The target is azurin from Luteimonas aestuarii.

Target sequence: MDADSRAADVAGCATILTSNDAMQFDADAIVIPASCASFTIHLTHVGTLPIGAMGHNVVIARAADMPAIVADGMAATPRHIKPGDTRVIAHTDMIGGGGSTSVTFDVALVREGGPYRFFCSFPGHLARMQGSLQVQ

Starting nanobody (VHH), numbered sequentially along the chain: QVQLQESGGGLVQAGGSLRLSCAASGSLSSEFKMDWDRQAPGKQRELVATIGHDGIAMYADSVKGRFTISRDNAKNTVYLQMNSLKPEDTAVYYCNAKPPIGPGGLYKYWGQGTQVTVSS

A model of the two together, with the target as the first chain:
């Protein structure tokens, strides 16, 4: 058991990922069941701060691409994802406190060729807001 | 601090229905995620259903279409409507709440459980 891993609760082929005003996700790992053809991440933001101050999204990409995606997204206001970034496998909208958003993606895109990560691309959030994503 | 109390379990014949309730005392916020888990004798606890603070619900494949999770934030209560019950649904059912603040799913509040027994 990896004491540093906090896997998201997965129900069927979906999970609810919670974020807050302390720059936290409530999980640091998403394990997608191998039987899923598609997977849904529903992101909620339970804080009160507005999108411009404490925005959160979920971005899915290869671990190797993650730092460059965040760097390139820094100036790409307001979504903080460079338009047309082909390294981004899937992403939610950016939301502020009280918001919710979802993304559904094809599991085939992350079944092989990893490792993969999920992360927030809002400037300054990466160090605290990321985790592993894998199919098992 | 949150305390959770499950009720509504019992003995029911296959094909029947039960509605479980999970009443919260203390400061249960509408911001908490709420889950129902179950544990059959000698088996690992498994997630059955989850509901976010916004009311979006997700289900294990084994219960999808038969079970419905819902929440009534005014009553600080979460429900699990269980229809078309099968003997394999026999288990102790636990309600749990995951706070939106602090470390992720590391800190959950758990109820004591309610027994559901489905006879053939």
């Amino acid at each position: 058991m990896d004491a540093d891993s906090r896997a998201a609760d997965v129900a069927g082929c979906a999970t609810i990922l919670t974020s807050n005003d302390a720059m936290q996700f409530d999980a640091d790992a998403i394990v997608i069941p191998a039987s899923c053809a598609s997977f849904t991440i529903h992101l909620t933001h339970v804080g009160t701060l507005p999108i411009g101050a404490m925005g959160h999204n979920v971005v899915i990409a290869r671990a190797a691409d993650m730092p460059a995606i965040v760097a390139d997204g820094m100036a790409a206001t307001p979504r903080h994802i460079k338009p047309g970034d082909t390294r981004v496998i899937a992403h939610t909208d950016m939301i502020g406190g009280g918001g919710s958003t979802s993304v559904t993606f094809d599991v085939a895109l992350v079944r092989e060729g990893g490792p993969y990560r999920f992360f927030c691309s809002f400037p300054g959030h990466l160090a605290r807001m990321q985790g592993s994503l894998q199919v098992q | 601090q949150v305390q959770l109390q499950e009720s509504g379990g019992g003995l029911v014949q296959a094909g029947g229905s039960l509605r479980l309730s999970c009443a919260a005392s203390g400061s249960l916020s509408s911001e908490f995620k709420m889950d129902w888990d179950r544990q059959a004798p000698g088996k690992q606890r498994e997630l059955v259903a989850t509901i976010g603070h916004d009311g979006i619900a997700m289900y294990a494949d084994s219960v999808k279409g038969r079970f419905t999770i819902s929440r009534d934030n005014a009553k600080n209560t979460v429900y699990l409507q269980m229809n078309s019950l099968k003997p394999e649904d026999t288990a102790v059912y636990y309600c749990n709440a995951k706070p939106p603040i602090g470390p992720g799913g590391l800190y959950k509040y758990w109820g004591q459980g309610t027994q559901v027994t489905v006879s053939s």

All structures and outcomes here were computed, and none has been checked by experiment.

The first mutant was K33→M in the binder's CDR1. The lysine hydrogen-bonded to the backbone of target I16, lay against that strand residue and formed a salt bridge with target D26. The predicted effect was strongly negative. No reliable binding arrangement emerged for the mutant. Methionine keeps a long, flexible chain but lacks the charged amino group, so the polar interactions were probably what mattered.

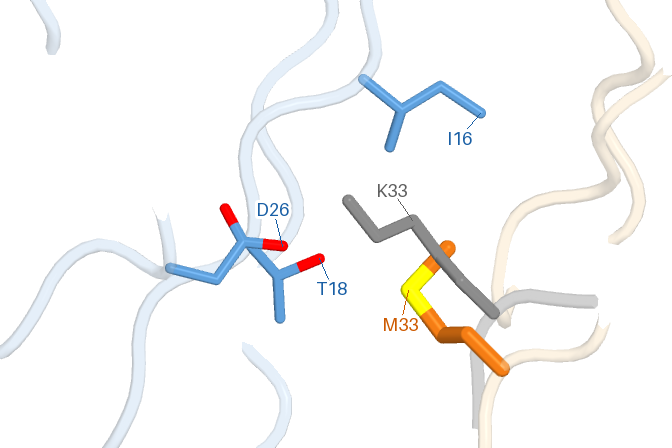
K33→M near target I16, T18 and D26, with the old side chain in gray, the new one in orange and target residues in blue. Here and below, any dashes link polar atoms that lie close in one sampled model; the text goes by what most predictions agree on, which may be fewer bonds.

In CDR3, G104→P replaced a glycine that had no lasting contact with the target. This mutant came out ahead in the prediction and became the working design. The proline made no lasting contact either, but binder K98 now rested against target D26 and hydrogen-bonded to its backbone. Proline restricts a backbone that glycine leaves free, so it may have steadied the loop in a useful shape.

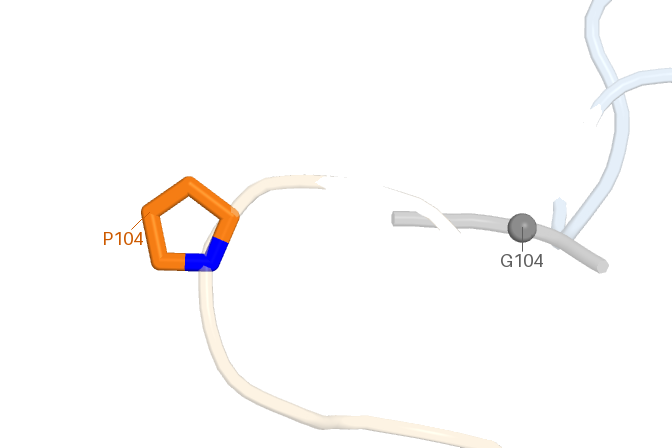
G104→P, with the old binder superimposed on the new pose and no target residue near enough to draw.

K98→E reversed the charge of that CDR3 lysine lying against target D26. The edit was predicted to be severely damaging. The complex could not be modelled with confidence, and a likely cause was repulsion between the glutamate and the acidic loop residues D9 and D26 of the target.

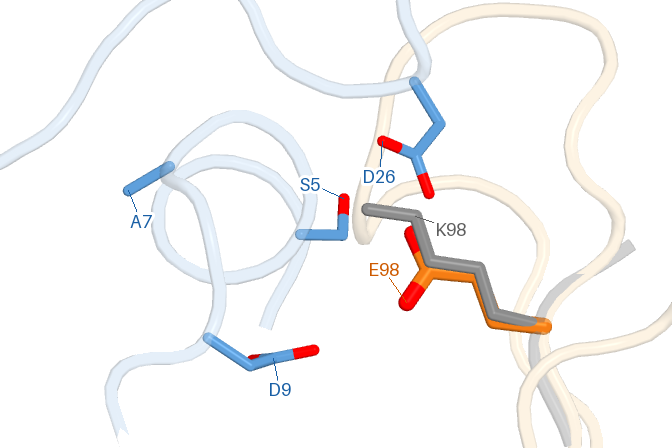
K98→E, overlaid on the earlier design's pose, with target S5, A7, D9 and D26.

Another CDR3 glycine without a stable target contact was changed by G105→D. The predicted effect was neutral, and the working design kept its glycine. The aspartate also stayed clear of the target, which presumably explains why its charge mattered so little.

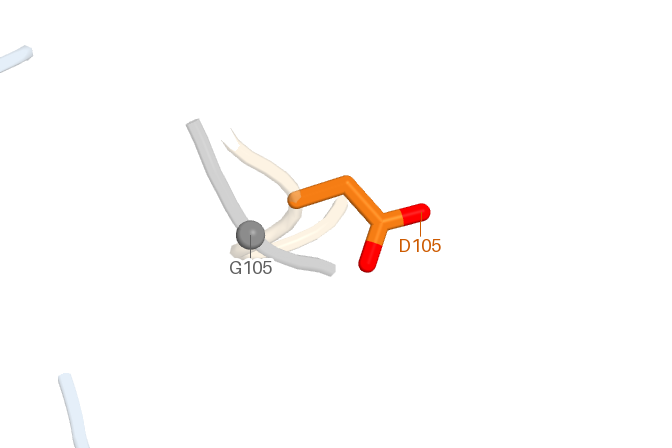
G105→D, with no target residue within drawing range.

Y107→F removed the hydroxyl from a CDR3 tyrosine that only grazed target S5. The edit was predicted to be tolerated, but was not adopted. The phenylalanine had no persistent contact, and binder I101 lost touch with target N20. Neither contact seemed to contribute much at this stage.

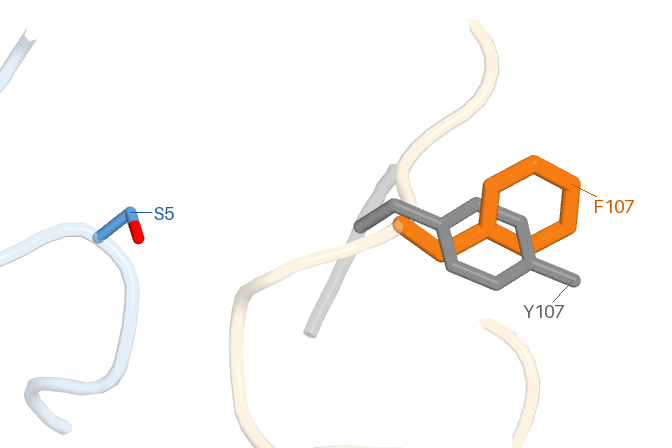
Y107→F beside target S5.

In CDR1, D35→H replaced an aspartate that sat close to the like charge of target D9. The result was a better predicted binder, and it took over as the working design. The histidine packed against D9, and binder K98 regained a salt bridge to D9 that had been present in the starting design. Removing the repulsion probably made it easier for the target's aspartate to settle among the binder's side chains.

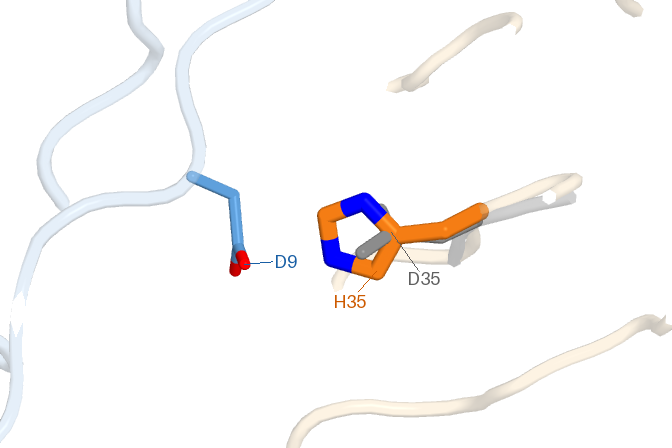
D35→H beside target D9.

K33→E put an acid in place of the CDR1 lysine that engaged target I16 and D26. It came out far behind in the prediction. The glutamate still touched I16, but lost the hydrogen bond and salt bridge and brought negative charge close to target D9 and D26. Binder T50 also lost its contact with I16, and binder K98 its hydrogen bond to D26. Together with the methionine result, this suggested that position 33 needed a positively charged hydrogen-bond donor.

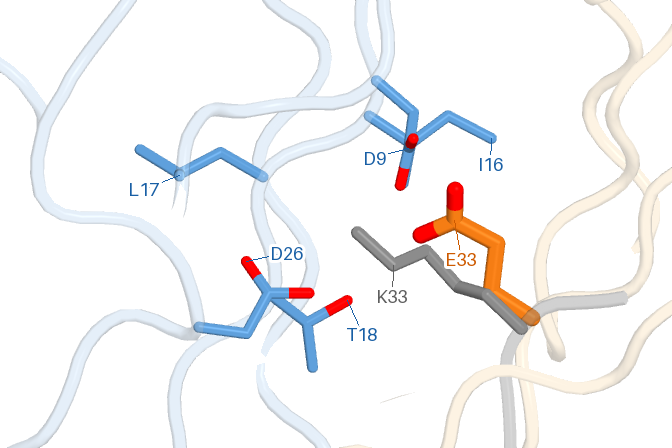
K33→E among target D9, I16, L17, T18 and D26.

The CDR3 proline changed by P100→E rested on V46, in a target loop. The predicted effect was negative. The glutamate still touched V46, so the contacts alone did not explain the decline. A charged group may have suited the nonpolar valine less well, or the loop may have needed proline's rigidity.

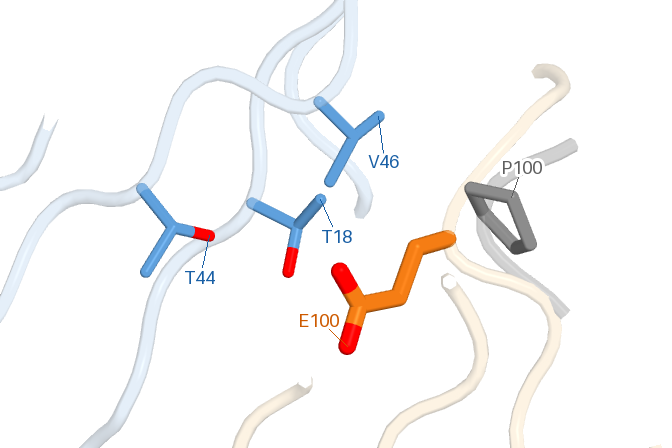
P100→E with target T18, T44 and V46.

In CDR2, I51→F enlarged a residue that only brushed target I16. This mutant was a much poorer predicted binder. The phenylalanine made no consistent target contact, and the contacts offered no clear reason for so large a drop. Position 51 usually points into the nanobody's own core, where a bulky ring might have disturbed the support for CDR2.

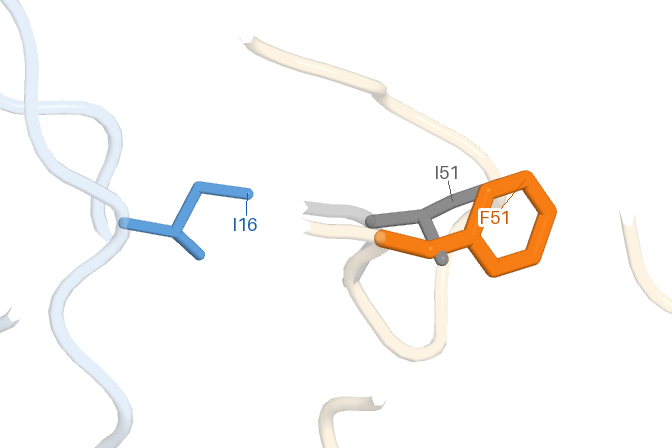
I51→F near target I16.

D54→E lengthened a CDR2 aspartate that hydrogen-bonded to the target's strand residues H42 and S100. It came out behind in the prediction. The glutamate kept the bond to S100 but not the one to H42. Nearby, binder I56 gained contact with target I16 and binder M58 with target A11, while binder T50 lost contact with I16. Since the charge was unchanged, the extra length probably spoiled the fit.

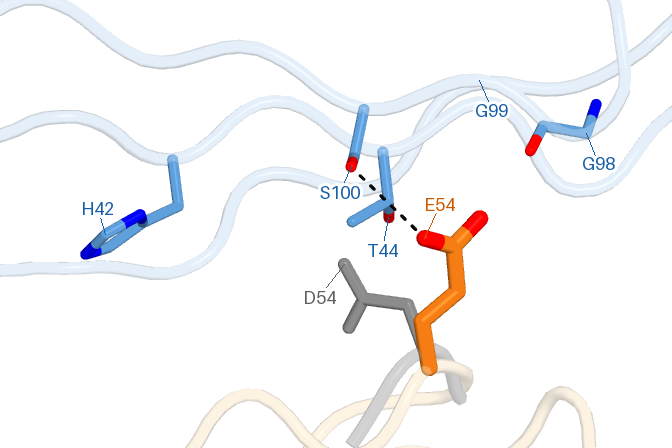
D54→E with target H42, T44, G98, G99 and S100.

I101→W placed a large aromatic side chain in CDR3, where isoleucine had leaned on target Q24. The edit was predicted to be damaging. The tryptophan spread across target T18, S19, N20, Q24, F25 and D26, but binder K98 lost its packing and hydrogen bond with D26, and binder T50 no longer touched target I16. The ring apparently gained surface by displacing more useful interactions.

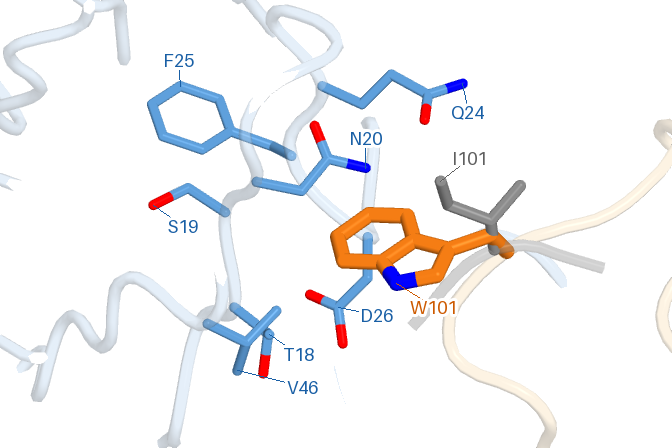
I101→W with target T18, S19, N20, Q24, F25, D26 and V46.

K98→R exchanged one basic residue for another in CDR3. The lysine formed a salt bridge with target D9, lay against target D26 and hydrogen-bonded to its backbone. The mutant came out level in the prediction, so lysine stayed. Arginine made salt bridges with both aspartates and hydrogen bonds to the backbone of target A7 and D26, but it also approached the positive target R6, and binder T50 lost contact with target I16. These gains and costs may have cancelled. In light of the glutamate result, positive charge seemed to be the main requirement.

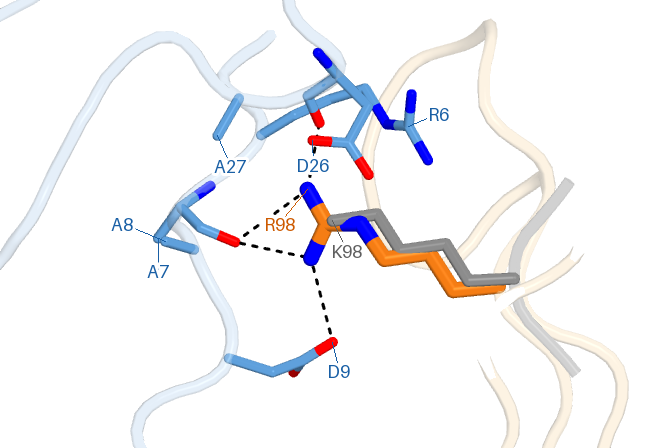
K98→R among target R6, A7, A8, D9, D26 and A27.

In CDR2, I56→M altered a side chain that packed against target H42. The edit was predicted to be tolerated, with no gain, and was not carried forward. Methionine made the same contact, suggesting that either nonpolar shape could cover this spot.

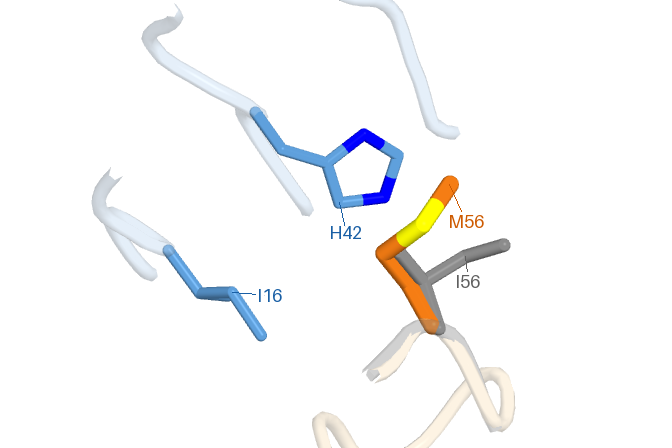
I56→M beside target I16 and H42.

D54→T put a short, neutral residue in place of the CDR2 aspartate bonded to target H42 and S100. This gave a poorer predicted binder. Threonine held no steady contact with the target. As with glutamate, binder I56 picked up target I16, binder M58 picked up target A11, and binder T50 lost I16; this time M58 also lost H42. Both replacements gave up the hydrogen bond to H42, which suggested that aspartate's reach and carboxylate worked together.

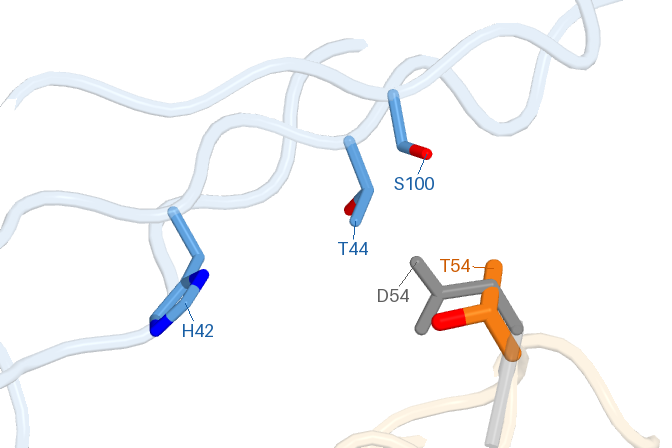
D54→T with target H42, T44 and S100.

M58→K introduced a charge in CDR2, where methionine lay across the target's strand residues A14, T15, I16 and H42. The predicted effect was sharply negative. No dependable pose was found for this mutant. Lysine would probably have had to bury its charge against a largely nonpolar patch, at a high cost in lost hydration.

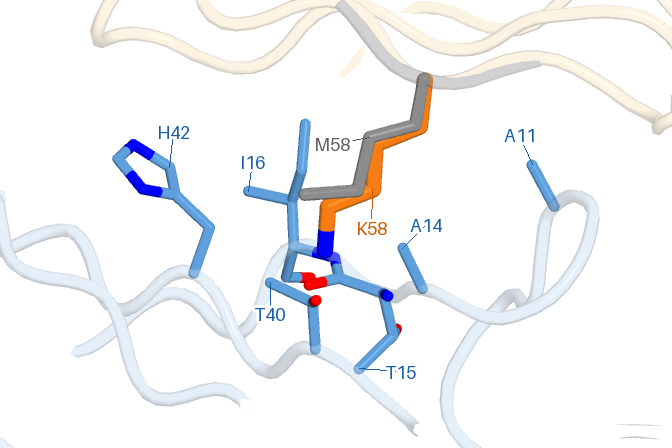
M58→K, superimposed on the earlier design's pose, with target A11, A14, T15, I16, T40 and H42.

H35→F swapped the CDR1 histidine resting on target D9 for a nonpolar ring. The predicted effect was negligible, and histidine was retained. Phenylalanine packed against D9 too. The earlier gain at this position therefore probably came from removing the acid and perhaps from supplying a ring, rather than from histidine's polar atoms.

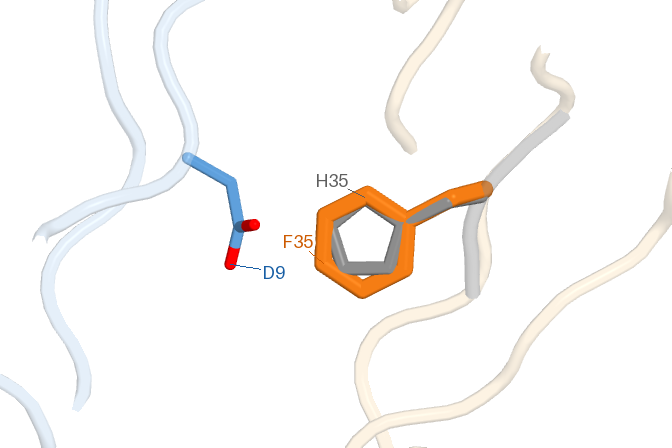
H35→F beside target D9.

The best design overall carried G104→P and D35→H. It came out far ahead of the starting nanobody in the prediction, and its interface was modelled with confidence.

Final sequence: QVQLQESGGGLVQAGGSLRLSCAASGSLSSEFKMHWDRQAPGKQRELVATIGHDGIAMYADSVKGRFTISRDNAKNTVYLQMNSLKPEDTAVYYCNAKPPIGPPGLYKYWGQGTQVTVSS

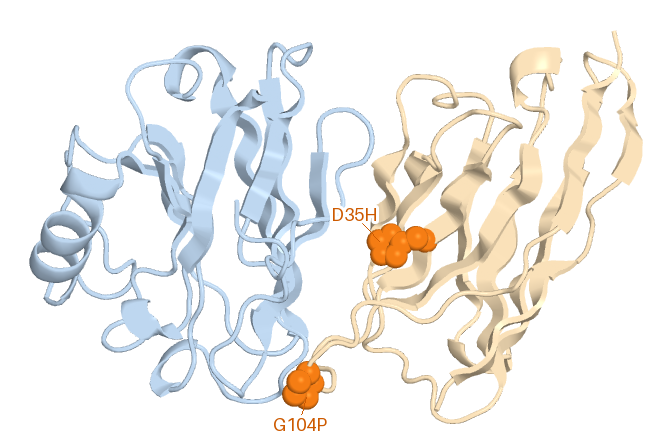
The final complex, with the target in pale blue, the binder in pale orange and the side chains that differ from the start as orange spheres.

Against this target, the predictions favored a binder that met the acidic loop residues D9 and D26 with positive charge: lysine at binder position 33, lysine or arginine at 98, and an uncharged ring such as histidine or phenylalanine at 35. Binder K108 and Y107 also engaged D9 in the final model, although K108 was never varied and Y107 was tested only before D35→H. On the target's strands, the predictions favored methionine over a charged residue at binder position 58, a nonpolar side chain at 56, and aspartate at 54 to bond with target H42 and S100. Proline was preferred at binder position 100, against target V46, and at 104, where it probably shaped CDR3.

The features to avoid, by these predictions, were acids facing target D9 or D26, a charge on the patch around target I16 covered by binder M58, and large aromatic rings at binder positions 51 and 101. Added contacts did not by themselves improve a prediction, and the modelled gains came from edits that appeared to steady a loop and relieve a repulsion.